Our target is dephospho-CoA kinase from an unclassified Mycoplasma, and our binder is a 64-residue miniprotein.

Target sequence: MNLERISNHSTAICGEINVGKTTLINELKKMGYKTLILDDYVNYLYQNNNDLINEFKNKIGNFILENNKISKELLKKYILDDFNNIYKLEEIIYPYISNHLINNKYDFVEIPVLESKKIDFSGFFKYVVVVHKKTKFLVENQLINWLNNKNNYIIDRKRKNTNLKFVDIYNDNHDISKKIKKILVKTQ

Starting binder: MNLEERLLAFIREDASKIDLEEFFEAVDELMERNGFDEDYPEDDDDDEFELVFDVFRFLRFFLR

A model of the two together, with the target as the first chain:
Amino acid sequence: MNLERISNHSTAICGEINVGKTTLINELKKMGYKTLILDDYVNYLYQNNNDLINEFKNKIGNFILENNKISKELLKKYILDDFNNIYKLEEIIYPYISNHLINNKYDFVEIPVLESKKIDFSGFFKYVVVVHKKTKFLVENQLINWLNNKNNYIIDRKRKNTNLKFVDIYNDNHDISKKIKKILVKTQ
Amino acid sequence: MNLEERLLAFIREDASKIDLEEFFEAVDELMERNGFDEDYPEDDDDDEFELVFDVFRFLRFFLR
Repeated sequence: MNLERISNHSTAICGEINVGKTTLINELKKMGYKTLILDDYVNYLYQNNNDLINEFKNKIGNFILENNKISKELLKKYILDDFNNIYKLEEIIYPYISNHLINNKYDFVEIPVLESKKIDFSGFFKYVVVVHKKTKFLVENQLINWLNNKNNYIIDRKRKNTNLKFVDIYNDNHDISKKIKKILVKTQ
Repeated sequence: MNLEERLLAFIREDASKIDLEEFFEAVDELMERNGFDEDYPEDDDDDEFELVFDVFRFLRFFLR
């Protein structure tokens, strides 16, 4: 295997909630690929990044801190008090994500937000792996279903972008090695 | 339990899988509190719909 081919282009792993994306990326990590789970990185920032904490104090206020750290519970209340507050949070947080992706070469990134109104992360990737749930989950949480439908709509619009190459993976619980092989053949 | 607490319980996936009525009530209350028409989930071109989606996605993934 040519190590330069492995490290040249990053692959986004996205798709529906609760469809086994984390299982796939953890298997890729065990095989030696450099991986990132973006949700975990953002949680790490809240707890450990002093520049982010100071920026929250300066741009939002001390009221969202507990014990001099960013409080997720107070941020939730801040957002639910006025939905427009989300744009301030995205403006502060998303540059930290962008800078991390610029400064670190990951093979695979599990990312829940490929595109939002304020930022388009798809430019960091050549490949997008979309993980789909196998059908027949009409009894799932309606908020989760609504989020999945909207996210699928956004992804479908991105398929028209000729700079991105899409790989569709359907979650069937008995076939992780075939899913991994398909990902590797198509992206590496 | 107030609106925020109910919605956060649904987002956490730890308490609410079996109470679809409470889920629908929470979504309806959220939409009314933020000035959205209860019928607009069928119209997904509105900027307010995009904002609600951005909020719930952020809550679910980055503040869970």

Everything I say about structure or binding comes out of a prediction model, and none of it has been measured in a laboratory.

We begin with E13S. E13 sits in a binder loop, an acid only grazing the target's I17, N18 and I144. The mutant ranks about level with the starting design, so the baseline stands. S13 merely brushes the target's N141. The swap removes a charge, but that charge had no firm partner, which probably explains the small effect.

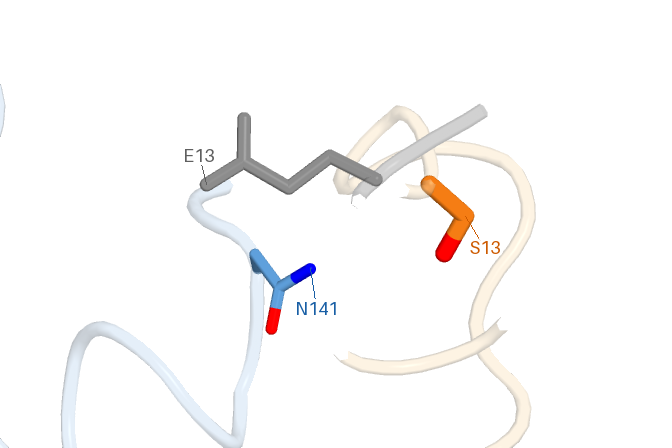
E13S, with the old binder laid onto the new pose: old side chain gray, new one orange, target residue N141 blue. Throughout, dashed lines are the polar contacts of just the one model drawn; the text counts only contacts that most of the models share.

Next, a double mutant, F23L/L51S. On the binder's second helix, F23 packs against the target's Q142 and L143. On the third, L51 lies against F83 and Y87. Together the swaps rank worse, and the baseline stays. The model settles on no trustworthy placement, so there are no new contacts to read. L51S puts a small polar group where a greasy one met two aromatic rings, a likely cost, but F23L came along and the blame can't be divided.

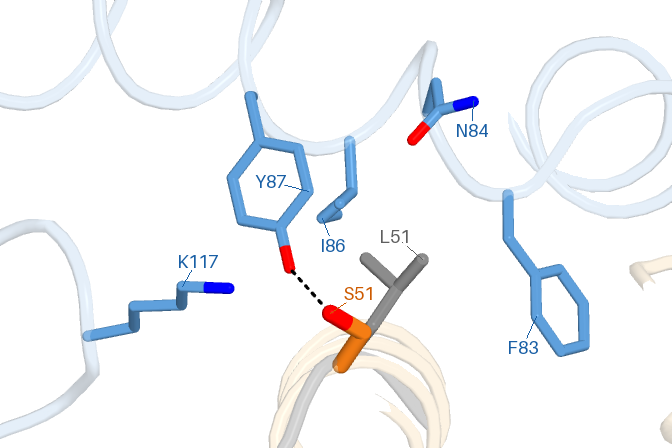
L51S, with target residues F83, N84, I86, Y87 and K117.

Now L20Q, also on the second helix. L20 rests on the target's Q142. The mutant comes out roughly even with the baseline, which we keep. Q20 still rests on Q142. That neighbor is itself polar, so an amide side chain is plausibly as welcome there as a greasy one.

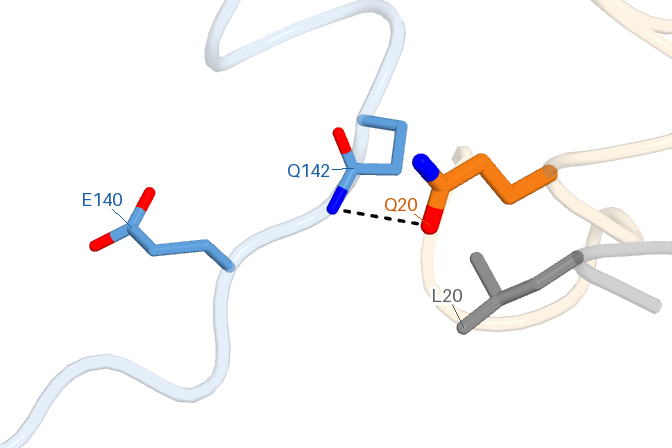
L20Q, with target residues E140 and Q142.

E4M takes us to the first helix, where E4 lies along the target's L80. Again there is no real change in rank, and the baseline is kept. M4 still covers L80, while a few contacts shuffle elsewhere: the binder's F24 lets go of Q142, and N34 moves from F83 to D82. Methionine suits a leucine neighbor, but the acid was already making that contact, so perhaps little was left to gain.

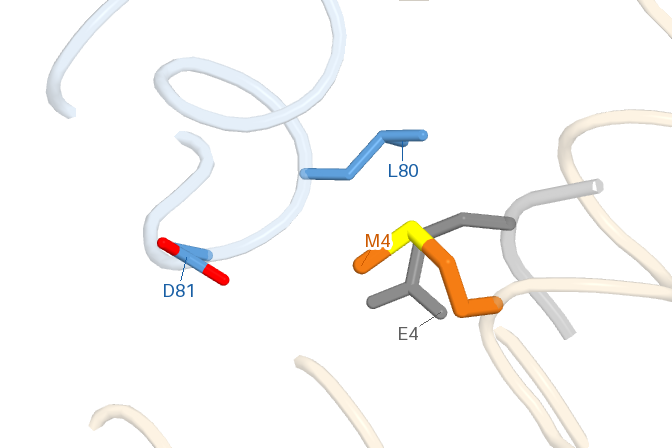
E4M, with target residues L80 and D81.

The next mutant is D45T/F61H. D45, near the start of the third helix, has no steady partner on the target. F61, near that helix's end, packs against the target's I17, D39 and P112. This pair ranks far better, and both swaps go into the new baseline. T45 still touches nothing steadily. H61 keeps I17 and P112 but drops D39. Elsewhere, the backbones of the binder's F10 and L20 pick up hydrogen bonds to N141 and Q142. Histidine stays aromatic while being more polar than phenylalanine, which may suit this mixed patch. Still, the contacts don't account for so large a gain, and the two swaps were never separated.

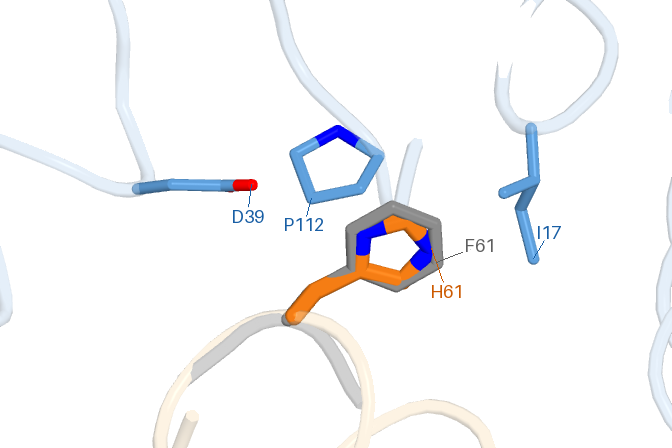
F61H, with target residues I17, D39 and P112.

On that baseline comes R12M/L63E. R12, in a loop, barely reaches the target's N141. L63, near the binder's tail, nestles among Y46, K72, L75 and K76, and its backbone hydrogen-bonds to K76. The mutant is a far poorer predicted binder, so neither swap is kept. No reliable pose emerges. Two lysines nearby might seem to invite an acid, yet L63E also sets a charge against Y46 and L75, and that probably hurts. R12M can't be cleared, though it gave up much less contact.

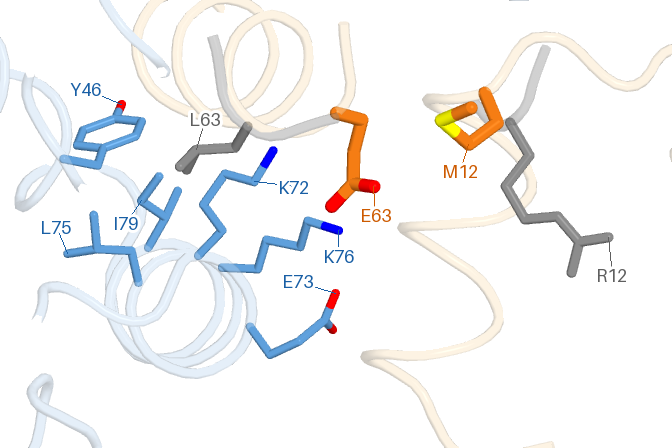
R12M and L63E, with the variant laid onto the earlier pose and target residues Y46, K72, E73, L75, K76 and I79.

S16T is a tiny swap, adding one methyl group in the loop between the first two helices. S16 has no steady contact with the target. The mutant ranks better and becomes the baseline. T16 now grazes the target's E140, and next door the binder's K17 forms a backbone-to-backbone hydrogen bond with that same E140. R64 also gains a salt bridge with D39. As a single swap, S16T earns the credit; the slightly larger side chain may help the loop settle against the target.

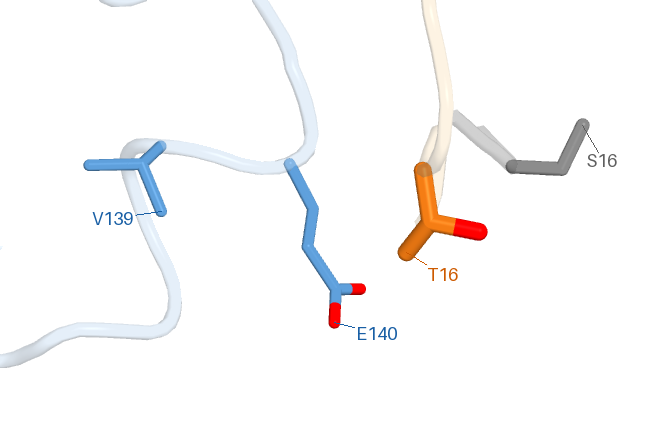
S16T, with target residues V139 and E140.

One position back, we try A15L/E42A. A15's backbone hydrogen-bonds to the target's N141, and E42, in the long acidic loop, touches nothing steadily. The pair ranks far worse and is dropped. L15 only skims I144, and its backbone bond to N141 is gone. So are the backbone bonds that K17 and I18 made to E140. A bulky leucine may push this close-fitting loop away, though E42A was changed too.

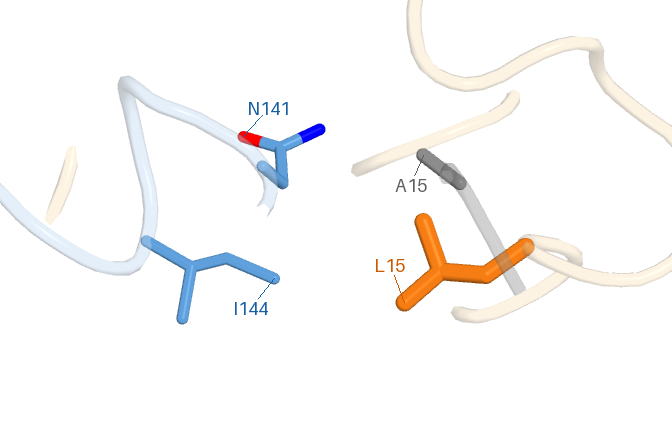
A15L, with target residues N141 and I144.

Then F53Y, on its own. F53, mid-helix, packs against the target's W146, L147, K150 and I154. Adding a hydroxyl sounds gentle, yet the mutant ranks far worse, and F53 stays in the baseline. Y53 holds all four neighbors and adds N151. The visible losses lie elsewhere: K17's backbone bond to E140, L20's contact with L143, and N34's hydrogen bond to the backbone of L80. The contacts at position 53 itself don't explain the drop.

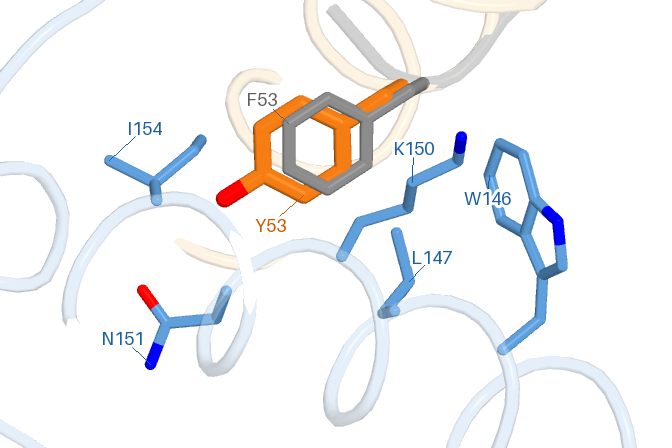
F53Y, with target residues W146, L147, K150, N151 and I154.

With L8Q we return to the first helix, where L8 covers the target's K76 and L80. This mutant, too, ranks far worse, and L8 is kept. Q8 has no steady contact at all, and K17 and I18 again lose their backbone bonds to E140. The likely reason is polarity: glutamine is a poor replacement for leucine against L80. Compare L20Q, where the neighbor was a glutamine.

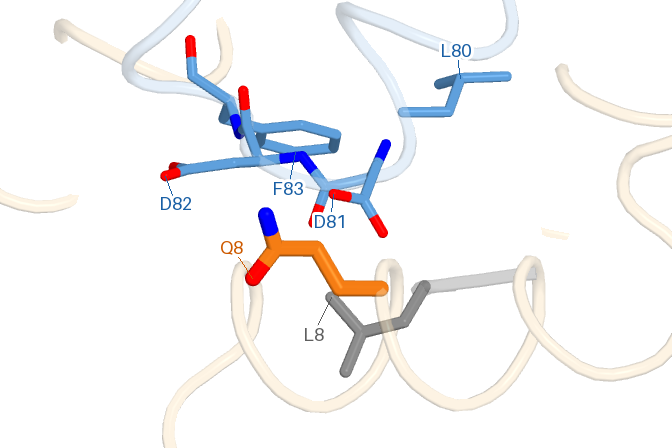
L8Q, with the old binder laid onto the new pose and target residues L80, D81, D82 and F83.

F53D/R64L revisits position 53 and adds the tail. F53 touches W146, L147, K150 and I154, while R64 has its salt bridge with D39 and a backbone hydrogen bond to K72. The mutant ranks worse, and the baseline is unchanged. D53 keeps only W146 and K150; L64 keeps the backbone bond but loses the salt bridge. An acid might like K150, but it can't cover the greasy surface as a ring does. Either swap could be responsible.

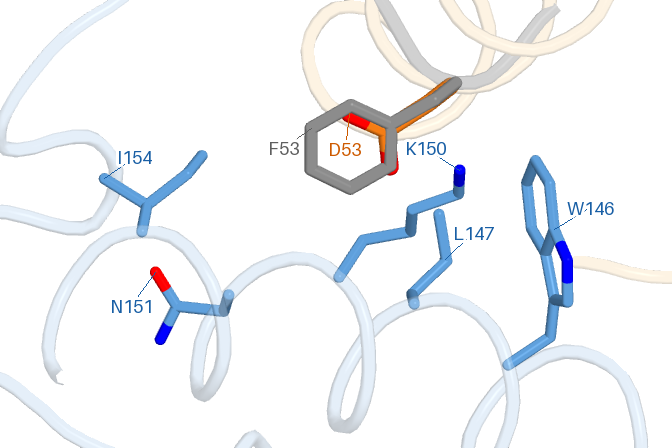
F53D, with target residues W146, L147, K150, N151 and I154.

V55F enlarges a side chain in the middle of the third helix. V55 fits against the target's I79, F83 and I86. The result ranks far worse, and valine remains. F55 trades I86 for L80, and the binder's loop loses K17's bond to E140 and I18's to Q142. Both side chains are greasy, so size is the natural suspect: the larger ring probably doesn't fit without disturbing the rest.

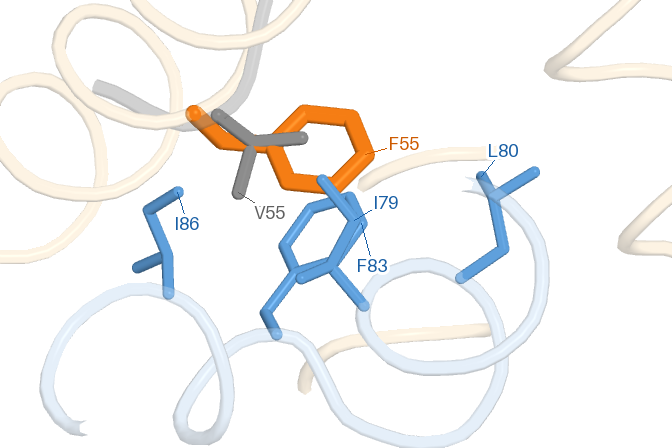
V55F, with target residues I79, L80, F83 and I86.

D39K/F53Y brings tyrosine back, this time with company. D39, in the binder's long loop, has no steady contact, and F53 has its usual four. Remember that F53Y alone did badly on this very baseline. The double mutant ranks better, and both swaps are carried forward. K39 forms a salt bridge with the target's D82, and neighboring Y40 now hydrogen-bonds to D82 and packs on N84. Y53 keeps its four contacts. Since the baseline is the same, D39K makes the difference once Y53 is present, plausibly by replacing an acid with a base beside an acidic residue. D39K without F53Y was never tried.

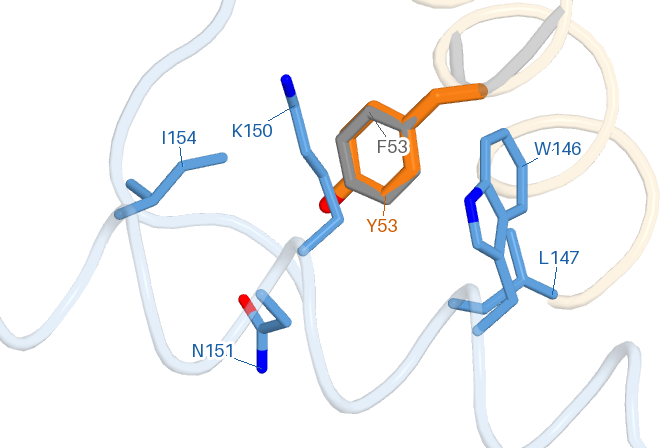
F53Y as part of D39K/F53Y, with target residues W146, L147, K150, N151 and I154.

Just along that loop sits P41N/E42A. Neither P41 nor E42 touches the target steadily. The mutant ranks worse, and both originals stay. N41 and A42 make no steady contacts either, but nearby Y40 loses its hold on D82. Swapping out a rigid proline may loosen the loop, though the two changes can't be told apart.

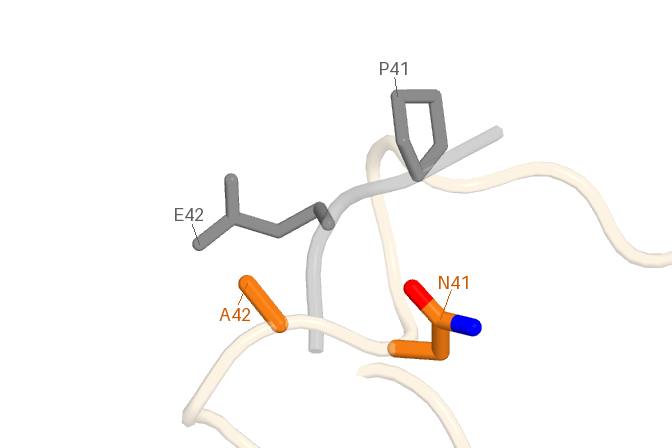
P41N and E42A, with the old binder laid onto the new pose and no target residue close enough to draw.

I18S/V52I pairs a loop with a helix. I18 shares backbone hydrogen bonds with the target's E140 and Q142 and packs on N141; V52 packs on F83 and W146. The pair is a far poorer predicted binder, so the baseline holds. S18 loses every steady contact, whereas I52 keeps both of its own. That points towards I18S, where a small polar side chain replaces a greasy one, without proving it.

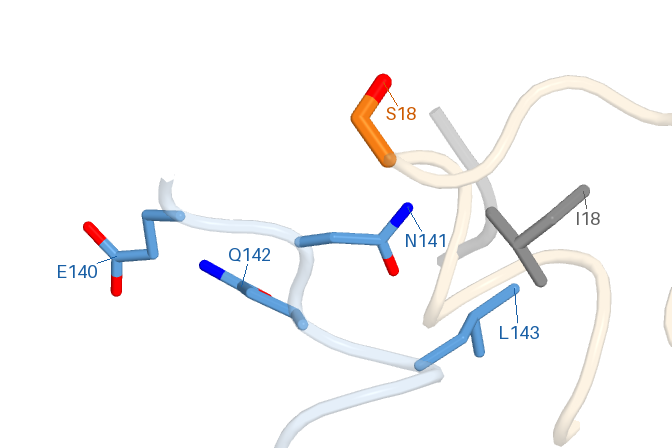
I18S, with target residues E140, N141, Q142 and L143.

A15L returns alongside F24M. A15 now only grazes N141, and F24 packs on W146. Once more the rank falls far below the baseline, which stays put. L15 does gain contacts, with I17 and I144, and M24 keeps W146. But the backbone bonds from F10 to N141 and from K17 to E140 disappear. Extra contact at position 15 seems not to repay what the loop loses.

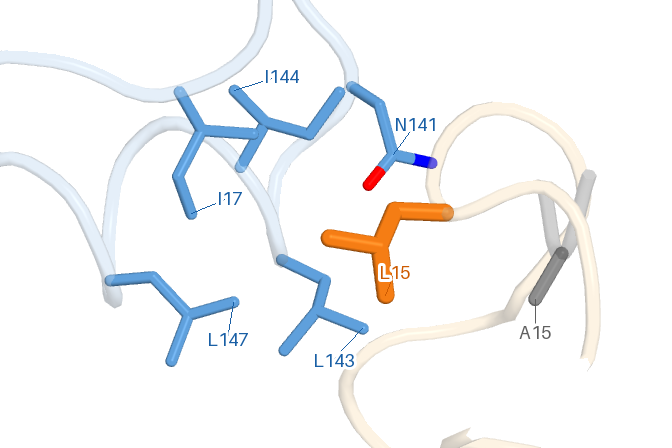
A15L, with target residues I17, N141, L143, I144 and L147.

Then E38P/R64N. E38 has no steady contact; R64's backbone hydrogen-bonds to K72. This mutant ranks far worse, and neither swap is kept. N64 retains that backbone bond, and P38 touches nothing steadily, yet F10 and K17 again lose their backbone bonds to N141 and E140. Proline may stiffen the loop unfavorably, but the contacts don't settle which swap matters.

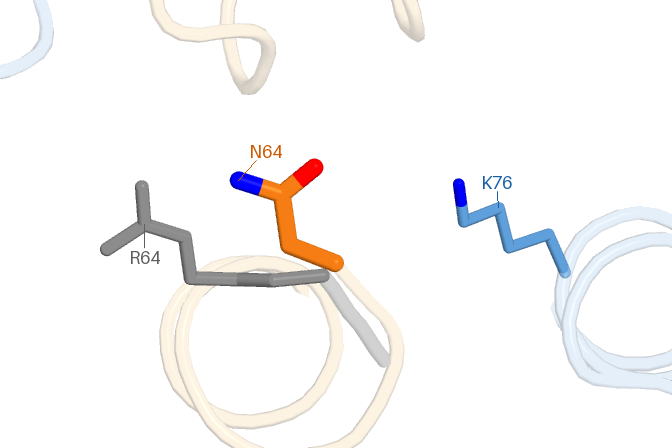
R64N, with target residue K76.

That leaves the D39K/F53Y mutant as the best of the series, carrying S16T, D45T, F61H, D39K and F53Y. It ranks far better than the starting design.

Best design: MNLEERLLAFIREDATKIDLEEFFEAVDELMERNGFDEKYPEDDTDDEFELVYDVFRFLRHFLR

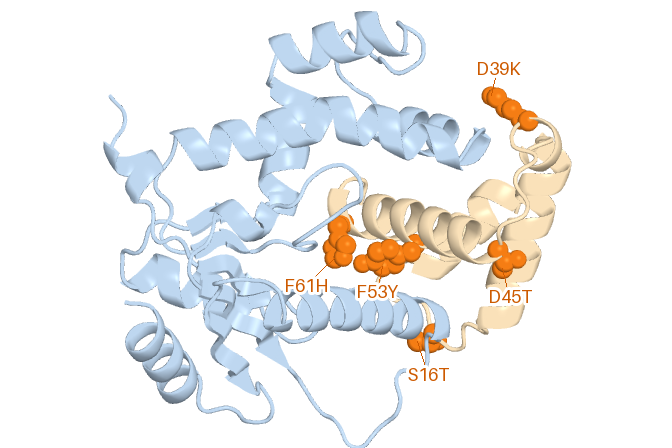
The whole complex, target pale blue and binder pale orange, with side chains that differ from the start as orange spheres.

So what does this target want, as far as the predictions go? Mostly a greasy helical face. L8 against K76 and L80 should stay greasy, the clearest such case because L8Q was tested alone. L51 and L63 probably should too, though each was changed with a partner. V55 wants to stay modest in size. Position 53 favors an aromatic ring, but tyrosine is favored only together with K39. Position 61 accepts histidine, with D45T sharing the credit.

Around the target's E140 to Q142, the predictions favor a snug loop: threonine at 16, probably a small residue at 15 and a greasy one at 18. K17's backbone bond to E140 vanishes in many of the mutants that rank far worse, a pattern worth watching, not a proven cause. Near D82, a basic residue at 39 looks useful, with Y40 beside it. Avoid polar swaps on the greasy face, added bulk at 15 or 55, and casual changes to the 38–42 loop, where even residues without contacts may matter. By contrast, positions 4, 13 and 20 tolerated their single swaps in the starting design, so they look like freer places to explore.